Mutations in a minibinder against a Nitrosomonas DUF4375 protein

The target is a DUF4375 domain-containing protein from Nitrosomonas.

Target sequence: MDKKTLCSDWEFSEPSWTPHASNCGDSLIAFIAMSNTAQFFCGITQSAIADCFGTTDLPESAMDAYKAYAPRIHAVAVELIKKGDVHGSGYYLITSELARHYFL

Starting binder: MKSADELVEIAVKNVEKANKRKLSKKDIEFMKEAIEEIMRIGEGKSYSEIYNILAKKAKSSLEDMAIFSLALLYKKQQQ

Co-folded model of the target and the binder:
Amino acid sequence: MDKKTLCSDWEFSEPSWTPHASNCGDSLIAFIAMSNTAQFFCGITQSAIADCFGTTDLPESAMDAYKAYAPRIHAVAVELIKKGDVHGSGYYLITSELARHYFL
Amino acid sequence: MKSADELVEIAVKNVEKANKRKLSKKDIEFMKEAIEEIMRIGEGKSYSEIYNILAKKAKSSLEDMAIFSLALLYKKQQQ
């Protein structure tokens, strides 16, 4: 069973670490969610990945976890976008607190 | 196929919306330089490869977002 309605109208960029998300208070795996011509800057913090997916400190481990859970991470980002729940950094940001709510 | 100026115009709107403010002349100048570099180096590279090369030049989250947006717009028009 799939969740076509969450992902059918959205495209997502490949993820990347961004060293310049200091306003987010943590290291960030960032991606862009796209609907038509609109781009929405999204991200999941390293702390959120570690808390919910049990990864090590290594960047490769966190990125591997992202890729393994990408559909769930993307669905949460879309929900934040639909609610207009943008972080003060300008990212639709999945923090440890949000991740625990949605993944645990 | 969109020109560098057209891609910058689109990215400016996306970045301004995310930051809820108008971009400065210096911000736009950064973006114009970034897209020219992207177009120079981007053939045959993935979006992530382009971003990782350019991200070293970003000095703020706004500049990082700009590179993100421009690299993605560039790669989408090549598909």
């Amino acid at each position: 069973m799939d969740k076509k309605t969450l992902c059918s109208d959205w495209e997502f960029s490949e993820p990347s670490w961004t060293p310049h998300a200091s306003n987010c208070g943590d290291s960030l795996i960032a991606f862009i969610a796209m609907s038509n011509t609109a781009q929405f800057f999204c991200g999941i913090t390293q702390s959120a990945i570690a808390d919910c997916f049990g990864t090590t400190d290594l960047p490769e481990s966190a990125m591997d976890a992202y890729k393994a859970y990408a559909p769930r991470i993307h669905a949460v980002a879309v929900e934040l976008i639909k609610k207009g729940d943008v972080h003060g950094s300008g990212y639709y940001l999945i923090t440890s607190e949000l991740a625990r709510h949605y993944f645990l | 196929m969109k020109s560098a100026d057209e891609l910058v115009e689109i990215a400016v709107k996306n970045v301004e919306k995310a930051n809820k403010r108008k971009l400065s002349k210096k911000d736009i100048e950064f973006m114009k330089e970034a897209i020219e570099e992207i177009m120079r180096i981007g053939e045959g590279k993935s979006y992530s490869e382009i971003y990782n090369i350019l991200a070293k030049k970003a000095k703020s989250s706004l500049e990082d977002m700009a590179i993100f947006s421009l690299a993605l717009l560039y790669k989408k028009q090549q598909q």

All structures and effects on binding described here are computed, so they are plausible guesses rather than measurements.

Mutant 1. Taken on its own, Y47→N is predicted to favor binding strongly. On binder helix 3, the tyrosine lies against target S13 and E14. Asparagine stays against E14 and adds a hydrogen bond to its backbone, which may hold this target loop better in this setting. This mutant becomes the current lead.

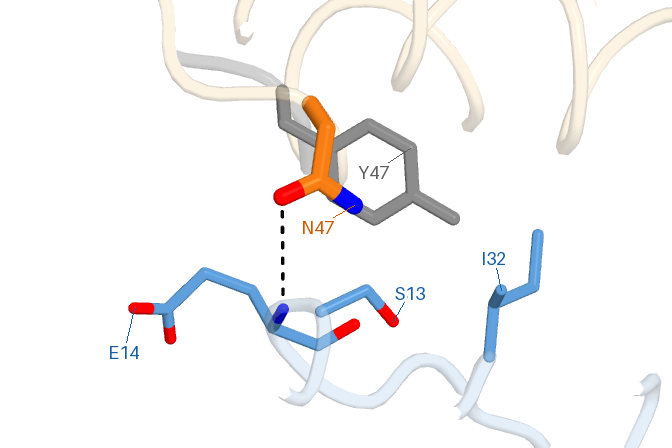
Y47→N, with the old side chain gray, the new one orange, and target S13, E14 and I32 blue. Only one of the repeated predictions is pictured each time, with dashes for its possible hydrogen bonds; the text counts only contacts that most of the models share.

Mutant 2. Relative to the current lead, Y51→K is predicted to be detrimental to binding. Like the tyrosine, this helix 3 lysine touches target S16 and hydrogen-bonds to T18, and it adds a bond to S16. However, binder N47 lets go of target E14, and binder D64 of T18, which probably outweighs the gain.

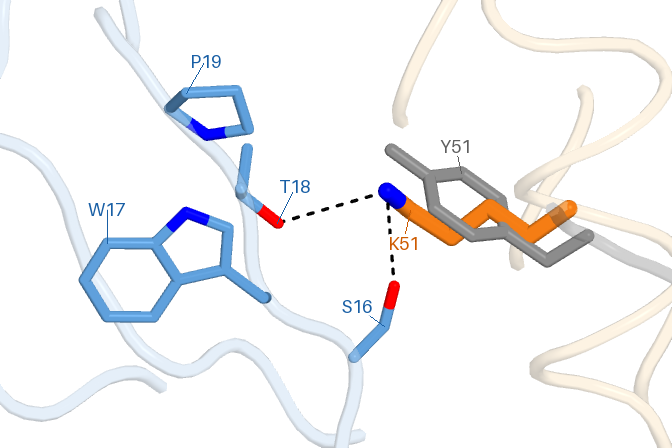
Y51→K beside target S16, W17, T18 and P19.

Mutant 3. With S61→I and S69→Q, predicted binding deteriorates sharply. Both sit on binder helix 4, where S61 only grazes target H20, while S69 hydrogen-bonds to target Q39 and rests against F41. The mutant cannot be placed reliably on the target. Position 69 is the likelier culprit, though this pair cannot establish that.

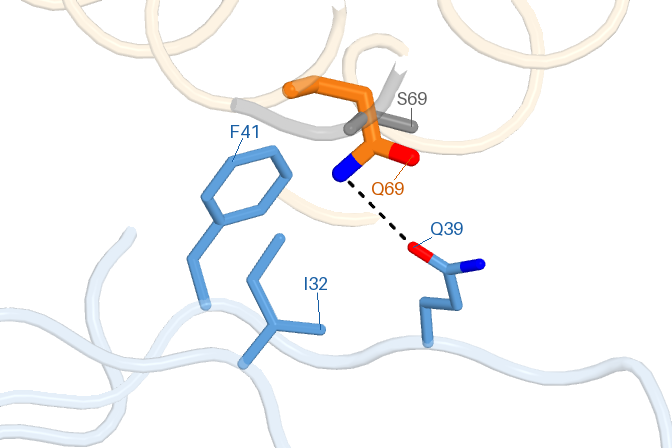
S69→Q beside target I32, Q39 and F41.

Mutant 4. The K76→W mutant is one to drop, as it is expected to bind worse. On helix 4, K76 forms a salt bridge with target E11 and touches M34. Tryptophan reaches both residues but has no charge, and its bulk apparently does not make up for the lost ion pair.

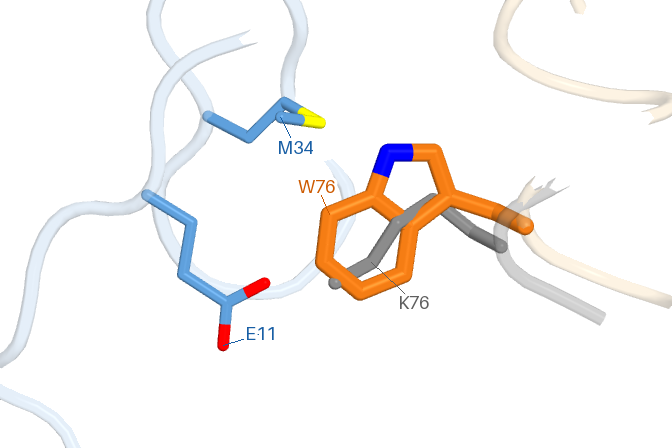
K76→W beside target E11 and M34.

Mutant 5. N47→Y with D64→K is computed to be strongly unfavorable. The restored tyrosine only brushes target S13 and E14. On helix 4, lysine gives up the aspartate's hydrogen bond to target T18 and finds no stable partner, while binder Y51 loses target S16 and T18. Undoing mutant 1 could itself explain a large loss, so the charge reversal's share is unclear.

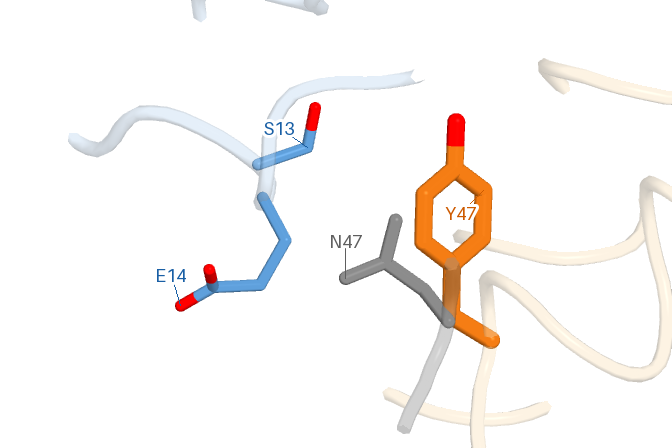
N47→Y beside target S13 and E14.

Mutant 6. Taken together, Y51→W and N52→D on helix 3 are predicted to disfavor binding strongly. Tryptophan still lies on target S16 but hydrogen-bonds to the W17 backbone instead of T18, and position 52 loses its faint contact. Binder N14 gains target F41 but loses its bond to the Q39 backbone, and binder D64 loses its bond to T18. The larger ring or the new charge may shift the whole binder.

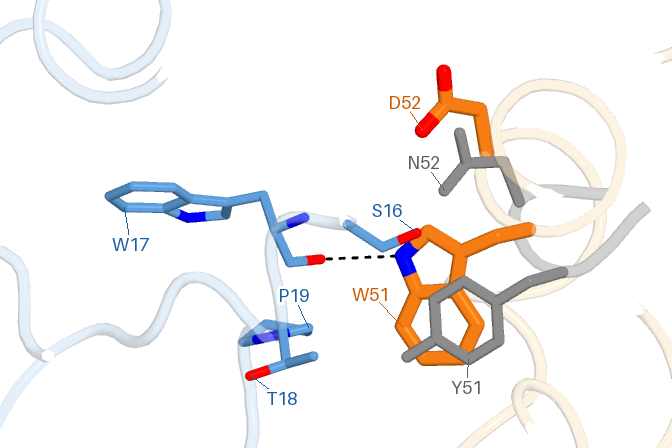
Y51→W and N52→D beside target S16, W17, T18 and P19.

Mutant 7. Relative to the current lead, D64→T with L73→N is expected to be detrimental to binding. Both are on helix 4. Threonine only skims target T18 and H20, without the aspartate's hydrogen bond, while asparagine swaps leucine's packing on target Q39 for a hydrogen bond. Binder N14 and Y51 lose bonds to Q39 and T18 respectively, so either mutation could be responsible.

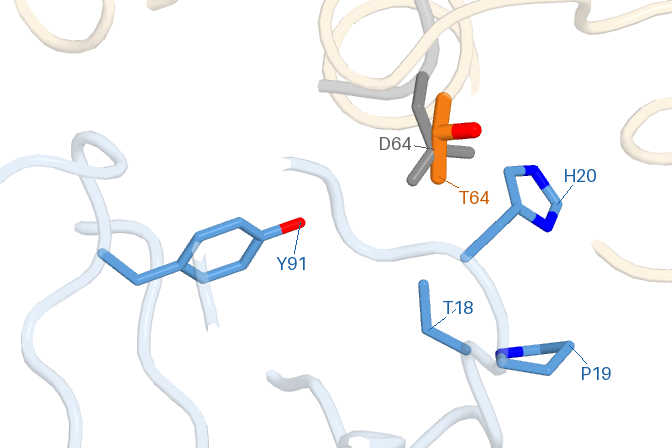
D64→T beside target T18, P19, H20 and Y91.

Mutant 8. For the A18→H mutant, predicted binding deteriorates sharply. The alanine's methyl group, on helix 1, sits against target F41. With histidine there is no trustworthy bound arrangement, and the simplest inference is that an imidazole ring does not fit so close to the phenylalanine.

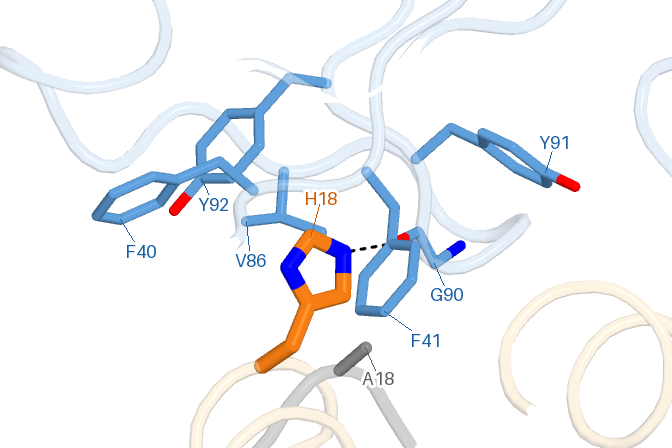
A18→H beside target F40, F41, G90 and Y91.

Mutant 9. The mutant with A18→G and Y51→H is dropped, with far weaker predicted binding. Glycine removes the methyl that meets target F41, and histidine hydrogen-bonds to target S16 in place of the tyrosine's packing and bond to T18. Binder N47 loses target E14, while binder V15, S61 and D64 pick up target F41, S89 and Y91 respectively. This suggests a reseated binder, with neither mutation isolated as the cause.

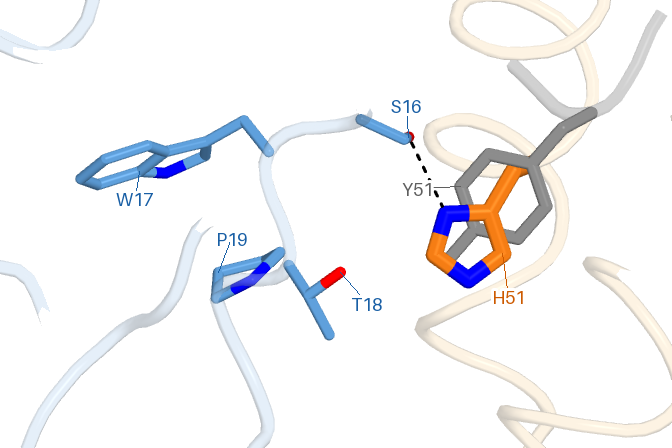
Y51→H beside target S16, W17, T18 and P19.

Mutant 10. By itself, A18→V is computed to be strongly unfavorable. Valine is nonpolar, like the alanine that touches target F41, yet it gives no convincing complex. Alongside the histidine result, this points to a lack of room, even for two extra methyl groups.

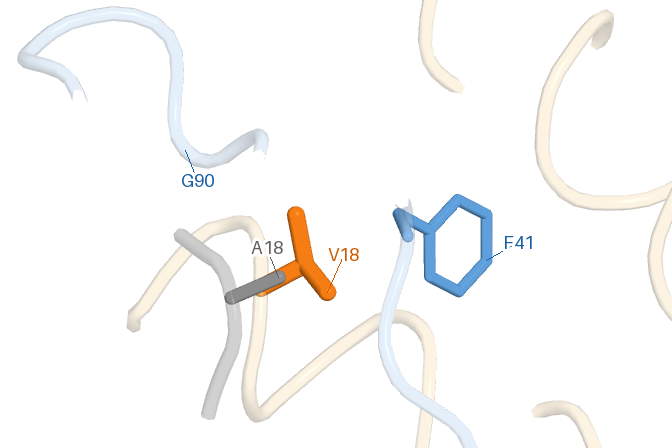
A18→V beside target F41 and G90.

Mutant 11. Taken together, L7→I and M65→L are predicted to disfavor binding strongly. L7 on helix 1 has no lasting contact with the target, whereas M65 on helix 4 nestles against target F41, G90 and Y91. The mutant's placement is uncertain. Branched leucine may fit where flexible methionine lies only poorly, but an effect of I7 on the fold cannot be excluded.

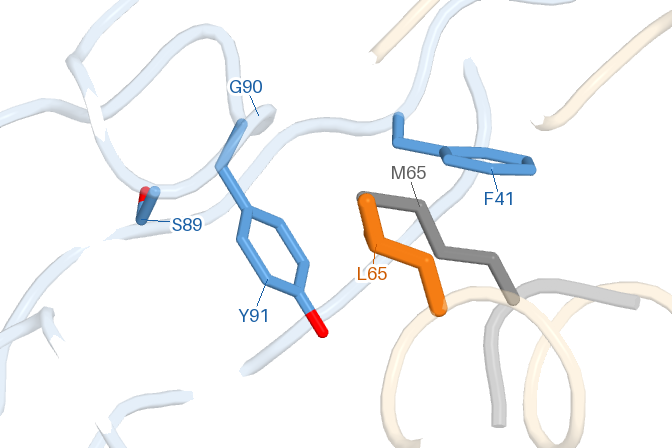
M65→L beside target F41, S89, G90 and Y91.

Mutant 12. Relative to the current lead, S69→Q is expected to be highly detrimental to binding. Serine's contacts with target Q39 and F41 give way to a complex that cannot be modelled with confidence. This mutation is therefore enough to account for mutant 3. A long polar side chain is probably hard to accommodate beside target I32 and F41.

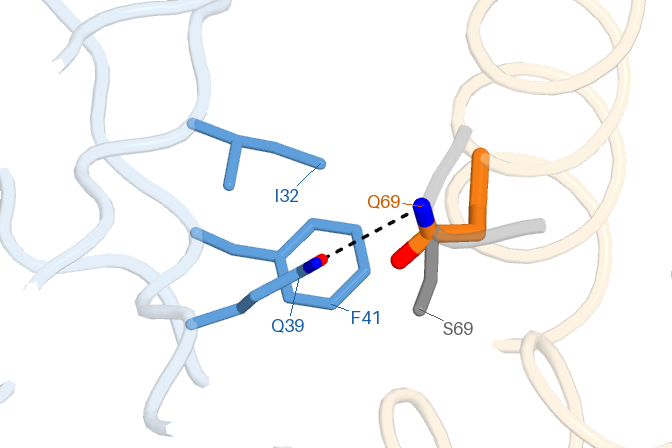
S69→Q with target I32, Q39 and F41 around it.

Mutant 13. For the D64→M mutant, predicted binding deteriorates. Methionine hardly reaches target T18, to which the aspartate hydrogen-bonds. With position 64 changed alone, the result suggests that a short, strong hydrogen-bond acceptor suits this loop, consistent with the loss of the same bond with lysine and threonine.

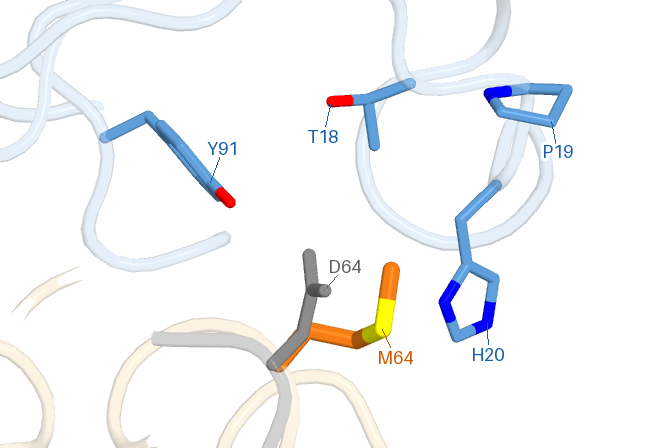
D64→M beside target T18, P19, H20 and Y91.

Mutant 14. The mutant with N47→F and M65→F is another to drop, as it is expected to bind far worse. No reliable binding geometry emerges. A phenyl ring cannot make N47's hydrogen bond to the target E14 backbone, and may be too rigid for M65's place against target F41, G90 and Y91. The two effects cannot be separated.

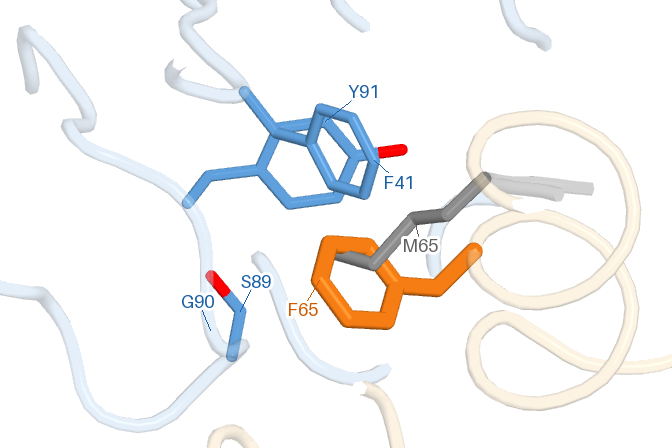
M65→F beside target F41, S89, G90 and Y91.

Mutant 15. F68→M with S69→L is computed to be favorable. On helix 4, methionine keeps the ring's contacts with target A30 and I32, though not F31. Leucine gives up serine's hydrogen bonds and lies against target I32, Q39 and F41, while binder N14 and L73 each lose a contact with Q39. Nonpolar packing may suit these strands better than glutamine's amide, and M68 may make room for it, but neither mutation is tested alone. Both go into the current lead.

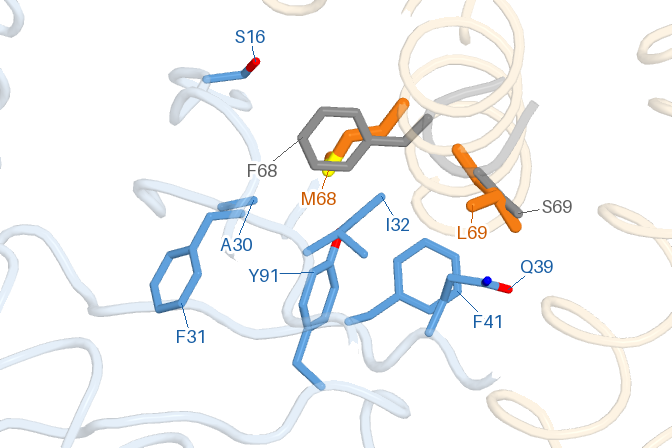
F68→M and S69→L beside target A30, F31, I32, Q39 and F41.

Mutant 16. Taken together, N47→Y and L72→F are predicted to favor binding. Tyrosine trades the hydrogen bond to the target E14 backbone for packing against S13 and E14, and the backbone of binder S48 gains a bond to E14. On helix 4, F72 meets the same target residues as leucine, S13, I32 and M34, perhaps covering them more fully. Since asparagine does much better than tyrosine in mutant 1, either F72 supplies the gain or the preference at 47 depends on its surroundings. Both mutations are kept.

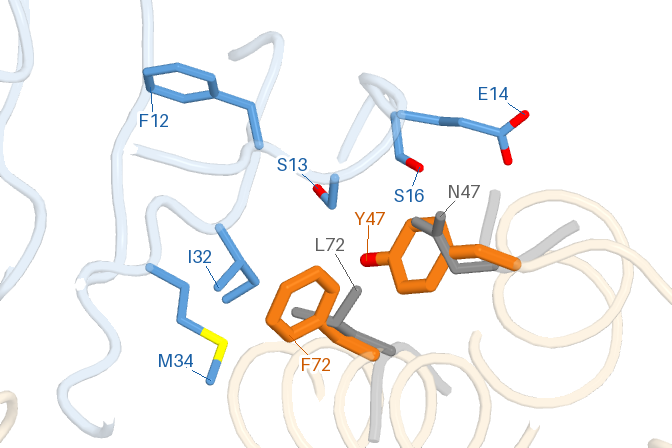
L72→F and N47→Y beside target S13, E14, I32 and M34.

Mutant 16 is the best design overall, with a confidently modelled interface and far better predicted binding than the start. With position 47 back to tyrosine, it differs from the start by F68→M, S69→L and L72→F.

Final binder: MKSADELVEIAVKNVEKANKRKLSKKDIEFMKEAIEEIMRIGEGKSYSEIYNILAKKAKSSLEDMAIMLLAFLYKKQQQ

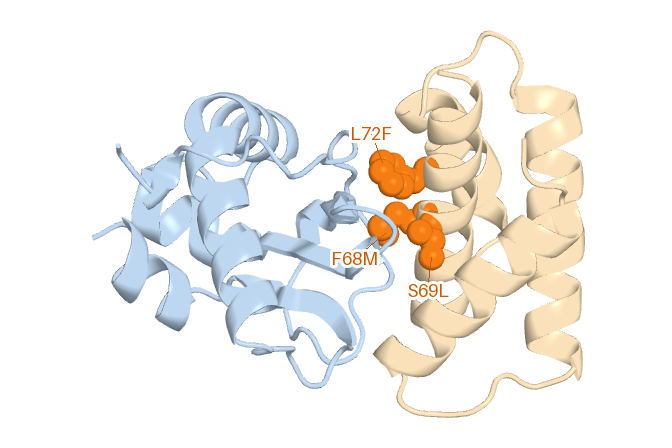
The final complex, with the target pale blue, the binder pale orange and the side chains that differ from the start as orange spheres.

The predictions favor a binder whose helix 4 lays nonpolar side chains across the target's strands: M65 against target F41, G90 and Y91, M68 against A30 and I32, L69 against Q39 and F41, and F72 against I32 and M34. On helix 1, alanine is the favored size at position 18, next to target F41.

Around that patch, they favor polar partners for the target's loops, with binder D64 bonding to T18 and binder K76 pairing with E11. Tyrosine is preferred at binder position 51, against target S16. Position 47 meets target E14 with asparagine or tyrosine, depending on the rest of the design.

They argue against larger residues at 18, lysine at 51, glutamine at 69, and giving up the aspartate at 64 or the positive charge at 76. Glycine at 18, other rings at 51, and leucine or phenylalanine at 65 also look risky, although that evidence comes only from double mutants.